The target is an archaeal ASCH domain-containing protein: MLMLLFNRCLVEPILTGRKVETRRVWKRCLVKPNRVYTASTDYSRDGIFARLYIKYVKRQRLGEMSDEDAMLEGFSSLEEFKNVWVGCYGIDSWDPMLEVYVIGFKVVDATTATITHPECCCRAESPHSLMSPLPSQA

The starting design is a 77-residue minibinder: QLDLLDAKLPIDKKGIKYAEVSIYKQPFNPGIYEANVWLIKEDDDDDDDYVFVFPFDSKTSIEEILKKIKEEVENYQ

Predicted complex (target, then binder):
Amino acid sequence: MLMLLFNRCLVEPILTGRKVETRRVWKRCLVKPNRVYTASTDYSRDGIFARLYIKYVKRQRLGEMSDEDAMLEGFSSLEEFKNVWVGCYGIDSWDPMLEVYVIGFKVVDATTATITHPECCCRAESPHSLMSPLPSQA
Amino acid sequence: QLDLLDAKLPIDKKGIKYAEVSIYKQPFNPGIYEANVWLIKEDDDDDDDYVFVFPFDSKTSIEEILKKIKEEVENYQ
């Protein structure tokens, strides 16, 4: 069973309808339009928080994103989206020519248990390959 | 780079030729790797099926990720 995985901090934006698009750097698209997929924050069933109906799948280069696109992702502006992206993956990760799949969706079932999961943990200070958790990471 | 690996993984399972595995850093979650797995059927160009997604803590080595995927896929009924 295929699941769409999201950071815990994206759950509320999705459930409230502020986030209706996700961009994925996949070589092959995992989802198809007009299908329903489970959304989860982790591998376990405890992470399941919704079922999403996929409205469309399209291609886009990151350099083609607008402020409106960033708002569909649940961010306030393209600047915020870009800063968070770079903060998570490093300065070289924002490549304007990088092609992504844009997946447009809506929530069709948000009564799945897991809302009581202990906390939303945005690991902004991840010790892995990231230099700094700050929004202005280089 | 968000793309960590693309590989063909040998799979010992009836009717399966191998798995194509792509490993990525999950969007906005750099502590999680997302492994996308396509099972390629023997003597078949049909890519209609057998897609799996496995999350791994980024502390998990690529070697251990591939080993775990192989175990999960070979035991899947």
């Amino acid at each position: 069973m295929l699941m769409l995985l999201f950071n815990r901090c994206l759950v509320e934006p999705i459930l409230t309808g502020r986030k209706v698009e996700t961009r994925r750097v996949w070589k092959r698209c995992l989802v198809k339009p007009n299908r329903v997929y489970t959304a989860s924050t982790d591998y376990s069933r405890d992470g399941i928080f919704a079922r999403l109906y996929i409205k469309y799948v399209k291609r886009q280069r990151l350099g083609e994103m607008s402020d409106e696109d960033a708002m569909l992702e649940g961010f306030s502006s393209l600047e915020e989206f870009k800063n968070v992206w770079v903060g998570c993956y490093g300065i070289d990760s924002w490549d304007p020519m990088l092609e992504v799949y844009v997946i447009g969706f809506k929530v069709v079932d948000a009564t799945t248990a897991t809302i009581t999961h202990p906390e939303c943990c945005c690991r902004a200070e991840s010790p892995h390959s990231l230099m700094s958790p700050l929004p202005s990471q280089a | 780079q968000l793309d960590l690996l693309d590989a063909k993984l040998p799979i010992d399972k009836k009717g399966i030729k191998y798995a194509e595995v792509s490993i990525y850093k999950q969007p906005f979650n750099p502590g999680i790797y997302e492994a996308n797995v396509w099972l390629i059927k023997e003597d078949d160009d049909d890519d209609d099926d057998y897609v799996f997604v496995f999350p791994f803590d980024s502390k998990t080595s690529i070697e251990e990720i591939l080993k775990k995927i192989k175990e999960e896929v070979e035991n899947y009924q």

The site on the target includes a hydrophobic helical patch (Phe81, Val84, Trp85, Cys88, Tyr89), a stretch from Arg24 to Leu30 that mixes basic and nonpolar side chains, and a surface formed by Leu2, Leu5 and Tyr43. The binder meets it with four strands and their loops.

All structures and binding effects here are computed estimates that only experiments could confirm. Each step mutates the reference, meaning the best binder so far, and its mutations are carried forward only if the variant does better.

## Step 1: Lys25 and Val53

Our model estimates that Lys25→Ile + Val53→Pro diminishes binding. Ile25 still rests against target Tyr89, but Pro53 gives up valine's contact with target Leu2. Proline lacks a backbone NH and generally suits strands poorly, which may contribute.

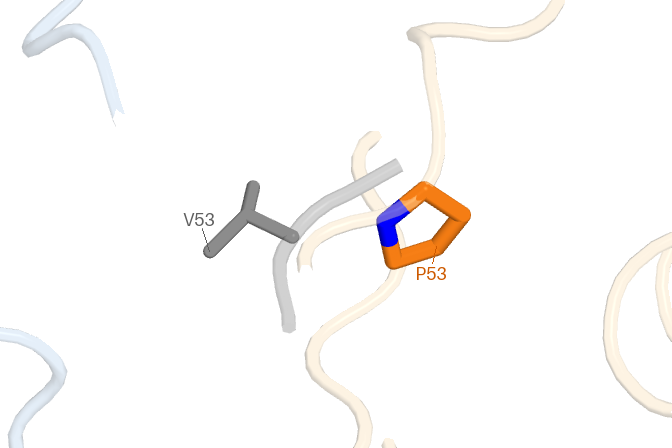
Val53→Pro, with the old binder laid onto the new pose, the old side chain gray and the new orange; target residues, blue in close-ups, are too distant to appear here. Only one of the repeated predictions is pictured each time, with dashes for its possible hydrogen bonds; the text follows the consensus of the predictions, so the two can differ.

## Step 2: Tyr24, Lys25 and Pro27

The predicted binding outcome for Tyr24→Ala + Lys25→Ser + Pro27→Tyr, compared with the reference, is a gain. Ala24 loses tyrosine's contacts with target Val25, Trp26 and Lys27, while Ser25 stays against target Tyr89. In a shifted pose, Tyr27 reaches target Phe6 and Leu10 and hydrogen-bonds to target Lys19, Thr22 and Glu73, plausibly outweighing what is lost. All three mutations enter the reference.

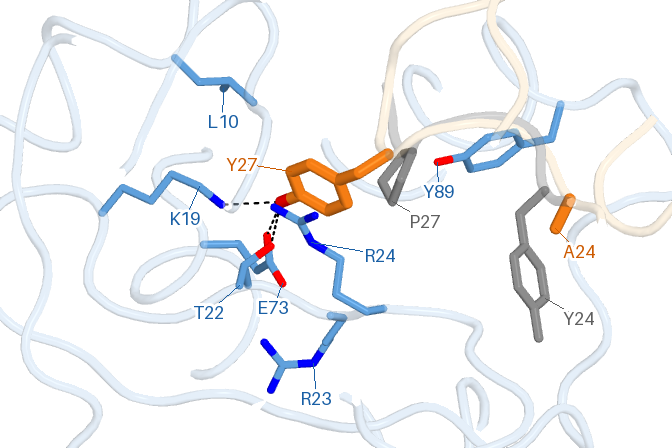
Pro27→Tyr and Tyr24→Ala, with target Leu10, Lys19, Thr22, Arg24 and Glu73.

## Step 3: Gln26 and Asn36

For Gln26→His + Asn36→Thr, the computed consequence for complex formation is a loss. The new side chains keep their respective target partners, Leu5 and Leu30. The binder shifts and its Trp38 leaves target Lys27, but the contacts offer no clear cause.

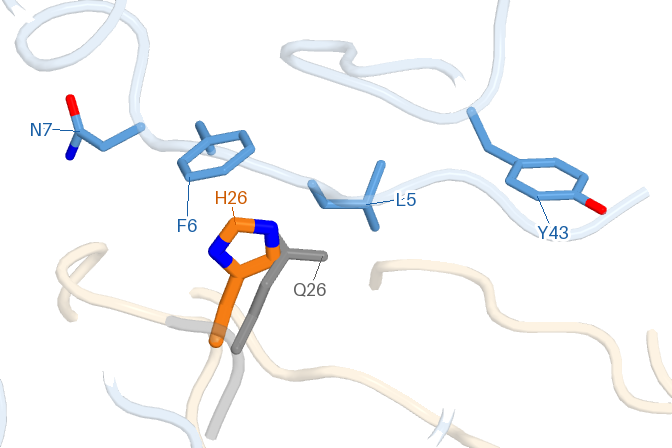
Gln26→His, with target Leu5, Phe6, Asn7 and Tyr43.

## Step 4: Leu2 and Phe28

Our model estimates that Leu2→Ile + Phe28→Ile greatly diminishes binding. The variant cannot be placed reliably. In the reference, binder Phe28 nestles into the helical patch, and binder Leu2 also covers target Trp85 and Tyr89. Isoleucine is hydrophobic too, so shape probably matters at one or both positions.

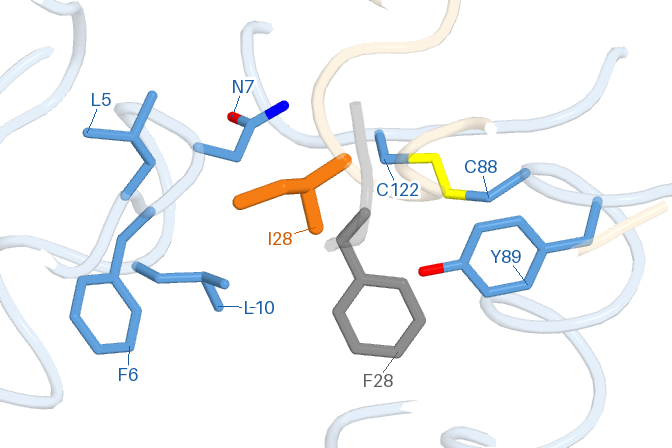
Phe28→Ile laid onto the earlier pose, with target Asn7, Cys88 and Tyr89.

## Step 5: Leu2 and Glu20

The predicted binding outcome for Leu2→Val + Glu20→Pro is a large loss. The shorter valine no longer holds target Val25, Trp85 and Tyr89, and proline removes a salt bridge to target Arg28 while possibly distorting its strand. Either mutation could be responsible.

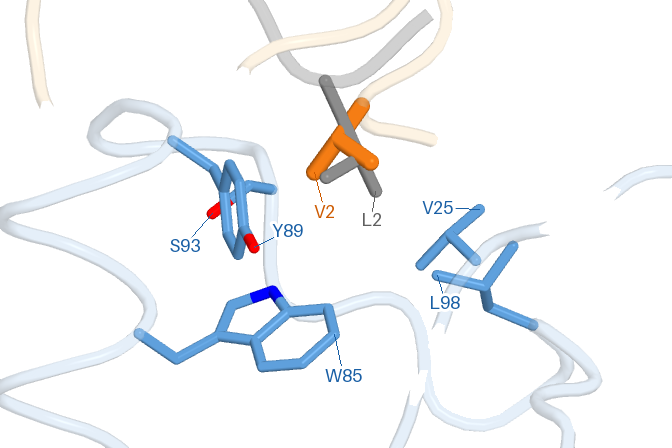
Leu2→Val, with target Val25, Trp85 and Tyr89.

## Step 6: Gln26, Tyr27 and Asn36

For Gln26→Gly + Tyr27→Pro + Asn36→Asp, the modelled effect on complex formation is a gain. Gly26 leaves target Leu5, and the restored Pro27 lies against target Leu5 and Arg24, surrendering tyrosine's hydrogen bonds. Asp36 stays on target Leu30, where its charge may suit the basic stretch.

As the pose changes, binder Glu34 switches its hydrogen bond from target Tyr43 to Trp26, and binder Val53 meets target Leu2 and Tyr43. A better overall fit may therefore compensate for the lost bonds. All three mutations are kept.

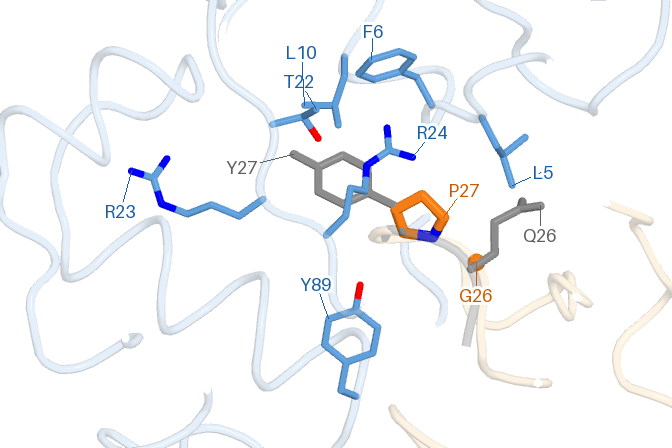
Tyr27→Pro and Gln26→Gly, with target Leu5, Arg24 and Tyr89.

## Step 7: Trp38, Asp49 and Phe52

Our model estimates that Trp38→Tyr + Asp49→Tyr + Phe52→Leu leaves binding about the same. Tyr38 retains tryptophan's packing and adds hydrogen bonds to the backbone of target Lys27 and Arg28. Tyr49 also reaches that arginine, while neither residue at 52 steadily touches the target. The added contacts bring no net benefit, and the reference stands.

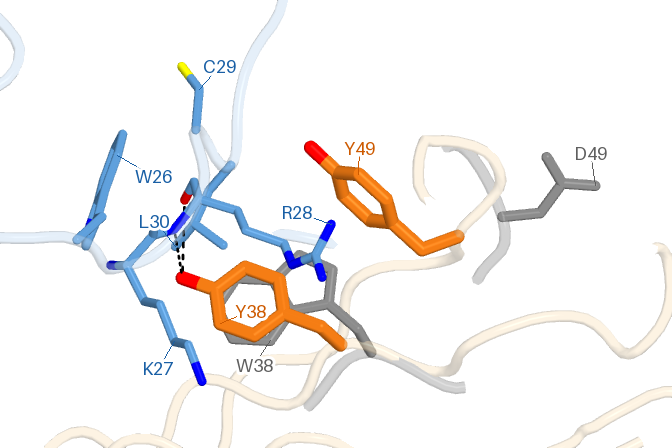
Trp38→Tyr and Asp49→Tyr, with target Trp26 through Leu30.

## Step 8: Asp36, Trp38 and Pro55

The predicted binding outcome for Asp36→Asn + Trp38→Tyr + Pro55→Ala is a loss. Tyr38 bonds to the backbone of target Arg28 and Ala55 stays on target Tyr43, but the pose moves and Asn36 only grazes target Trp26 and Leu30. Aspartate may be preferable at 36, although this step does not isolate it.

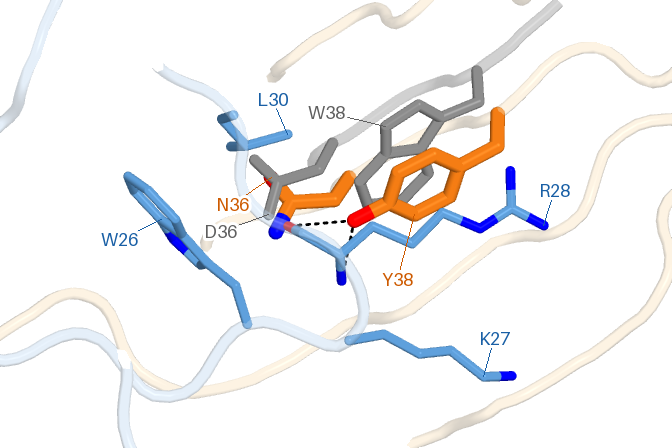
Trp38→Tyr and Asp36→Asn, with target Trp26, Lys27, Arg28 and Leu30.

## Step 9: Glu20, Gly26 and Val53

For Glu20→Asn + Gly26→Lys + Val53→Ile, the computed consequence for binding is a large loss. No dependable pose emerges. Asparagine cannot preserve the salt bridge to target Arg28, lysine brings bulk and positive charge to an already basic site, and isoleucine might crowd target Leu2 and Tyr43.

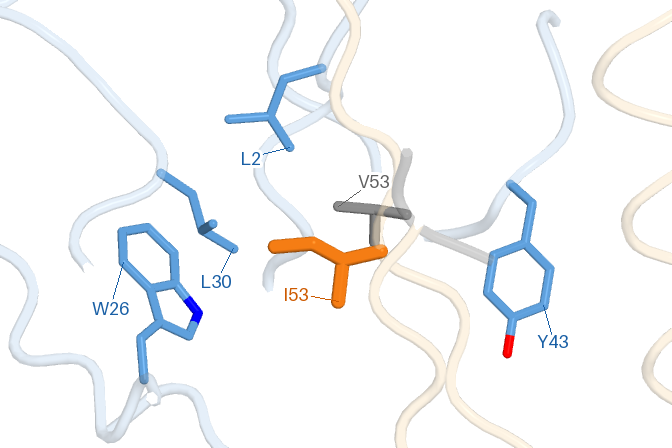
Val53→Ile, with target Leu2, Trp26, Leu30 and Tyr43.

## Step 10: Glu20, Pro30 and Ile32

Our model estimates that Glu20→Ser + Pro30→Ala + Ile32→Val sharply weakens binding. The variant's placement is uncertain. In the reference, Pro30 touches target Cys122 and Ile32 brushes target Thr41. Removing the charge that pairs with target Arg28 is again a suspect, though never tested alone.

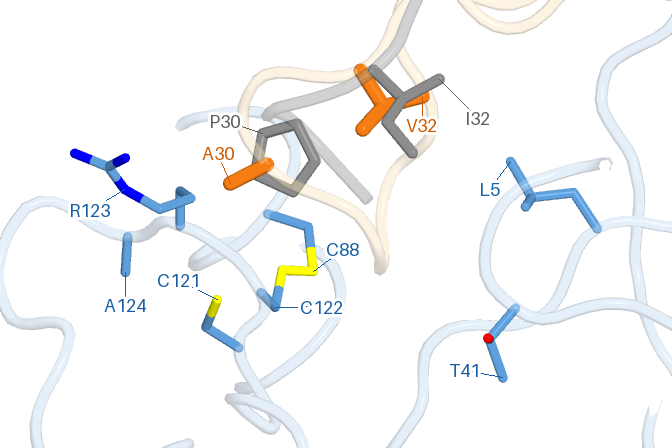
Pro30→Ala and Ile32→Val laid onto the earlier pose, with target Leu5, Thr41 and Cys122.

## Step 11: Trp38 and Asp49

The predicted binding outcome for Trp38→Tyr + Asp49→Tyr, against the reference, is a gain. Tyr38 again hydrogen-bonds to the backbone of target Lys27 and Arg28. Where Asp49 had no steady partner, Tyr49 lies against target Arg28 and bonds to the backbone of target Cys29. Tyrosine seems to suit this loop by offering both a flat ring and a hydroxyl. Binder Asp6 also regains a salt bridge with target Lys27, and both mutations are kept.

This variant differs from that of step 7 only in retaining Phe52, so leucine there appears to cancel the benefit, perhaps by disturbing the binder's own packing.

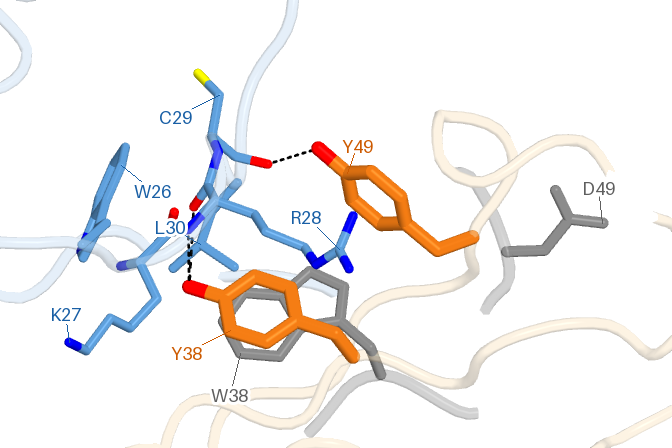
Trp38→Tyr and Asp49→Tyr, with target Lys27, Arg28, Cys29 and Leu30.

## Step 12: Asp44, Val51 and Pro55

For Asp44→Gly + Val51→Ala + Pro55→Ala, the modelled effect on complex formation is a wash. Position 44 has no lasting target contact either way, and the alanines still reach target Leu30 and Tyr43. Smaller side chains seem tolerated here, but the reference is unchanged.

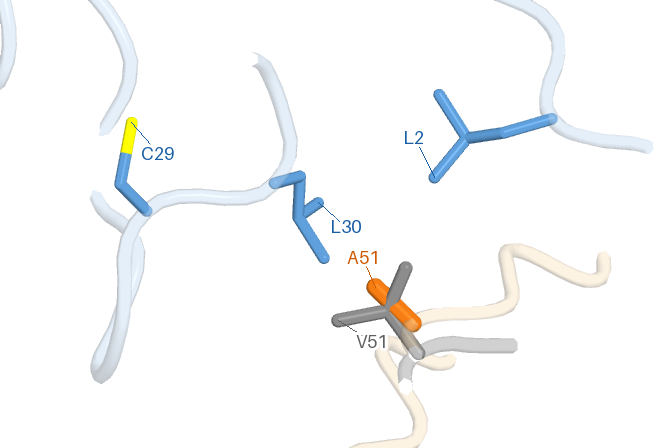
Val51→Ala, with target Leu2, Cys29 and Leu30.

## Step 13: Tyr49 and Val53

Our model estimates that Tyr49→Glu + Val53→Phe greatly reduces binding. Without a trustworthy pose, only the old contacts offer clues. Glutamate removes the ring lying on target Arg28, and phenylalanine may be too large for valine's place among target Leu2, Leu30 and Tyr43.

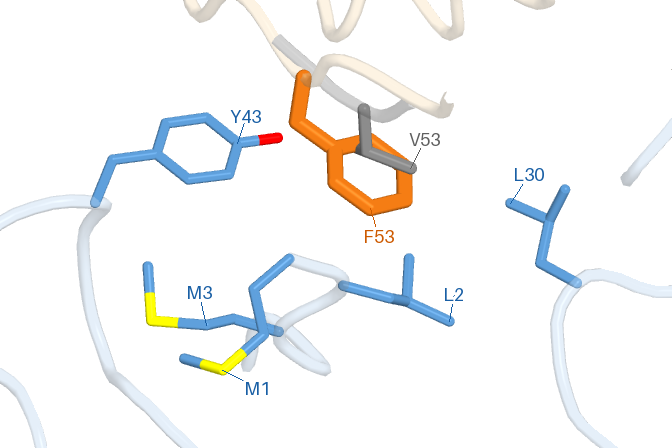
Val53→Phe, with target Leu2, Leu30 and Tyr43.

## Step 14: Pro30 and Glu34

The predicted binding outcome for Pro30→Tyr + Glu34→Tyr is a large loss. Tyr30 leaves target Cys122 and merely skims Arg123, while Tyr34 trades the hydrogen bond to target Trp26 for contact with Tyr43. The added bulk may displace the binder, whose Pro27 parts from target Leu5 and Arg24.

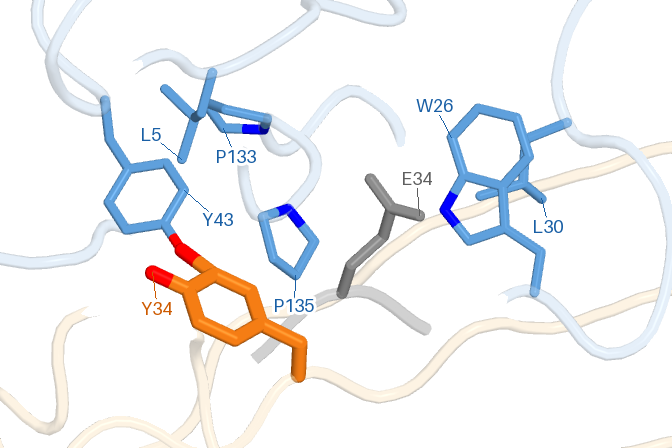
Glu34→Tyr, with target Leu5, Trp26, Leu30 and Tyr43.

## Step 15: Ser22, Ile32 and Asp46

For Ser22→Gly + Ile32→Leu + Asp46→Glu, the computed consequence for binding is a loss. Position 22 still grazes target Lys27, and 32 still meets target Leu5. Glu46 keeps a backbone hydrogen bond to target Arg28 but loses the salt bridge, suggesting that reach matters alongside charge. The pose also shifts, taking binder Leu2 off target Trp85 and Tyr89.

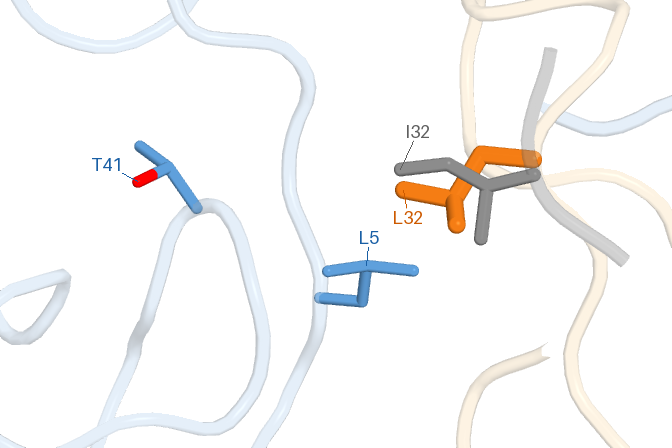
Ile32→Leu, with target Leu5 and Thr41.

## Step 16: Ile32, Tyr38 and Tyr49

Our model estimates that Ile32→Val + Tyr38→Trp + Tyr49→Glu severely diminishes binding. No reliable pose is found. Both tyrosines that bond to the target backbone are gone, and valine shortens the side chain facing target Leu5. Earlier references dock with Trp38, so tryptophan alone is an unlikely explanation.

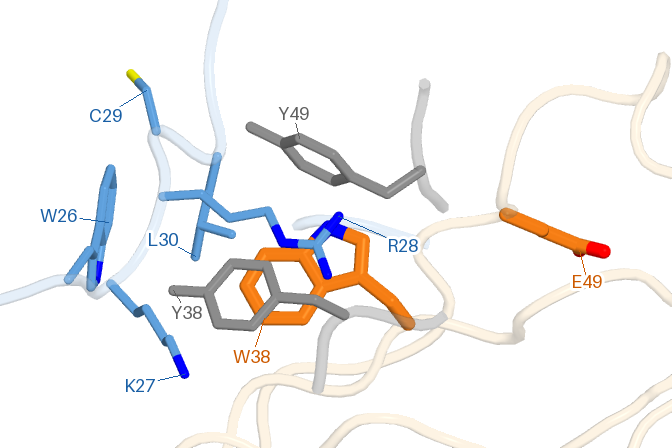
Tyr38→Trp and Tyr49→Glu, with target Trp26 through Leu30.

## Step 17: Tyr38, Val53 and Pro55

The predicted binding outcome for Tyr38→Phe + Val53→Gln + Pro55→Glu is a large loss. Lacking the hydroxyl, Phe38 forfeits the bonds to the target backbone. Gln53 keeps target Leu2 but loses Leu30 and Tyr43, and Glu55 sets a charge against that tyrosine as the binder shifts. Lost hydrogen bonds and polar groups on a nonpolar surface could both contribute.

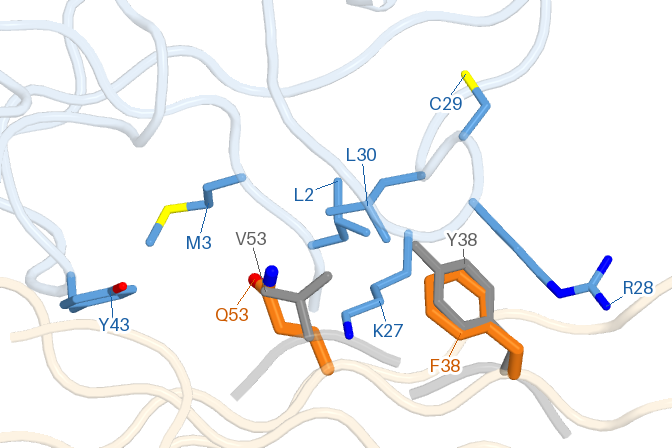
Tyr38→Phe and Val53→Gln, with target Leu2, Lys27, Arg28, Leu30 and Tyr43.

## What the predictions favor

The best design comes from step 11 and is predicted to bind far better than the start: QLDLLDAKLPIDKKGIKYAEVSIASGPFNPGIYEADVYLIKEDDDDDDYYVFVFPFDSKTSIEEILKKIKEEVENYQ

It carries Tyr24→Ala + Lys25→Ser + Gln26→Gly + Asn36→Asp + Trp38→Tyr + Asp49→Tyr.

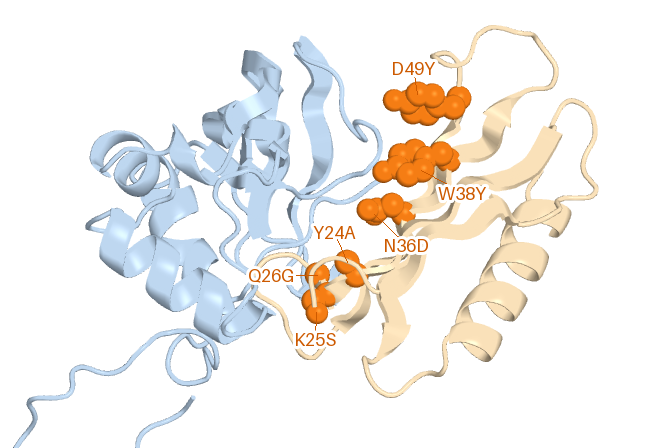
The final complex, with the target pale blue, the binder pale orange and side chains that differ from the start as orange spheres.

At the target's helical patch, the predictions favor an aromatic residue at binder position 28 and leucine at 2. Along the basic loop, they favor tyrosines at 38 and 49, which both pack and bond to the target backbone. Acidic binder residues surround these: Asp6 pairs with target Lys27, Glu20 and Asp46 pair with target Arg28, and Glu34 bonds to target Trp26. Small residues at binder positions 24 to 26, proline at 27, aspartate at 36 and a compact, nonpolar valine at 53 complete the preferred fit.

The predictions disfavor variants that put β-branched residues at binder positions 2 or 28, remove the charge at 20, add bulky rings at 30 and 34, or replace Val53. Because these mutations come in groups, each preference is an inference. Only Phe52 is isolated by a direct comparison, and it is favored over leucine even without a steady target contact.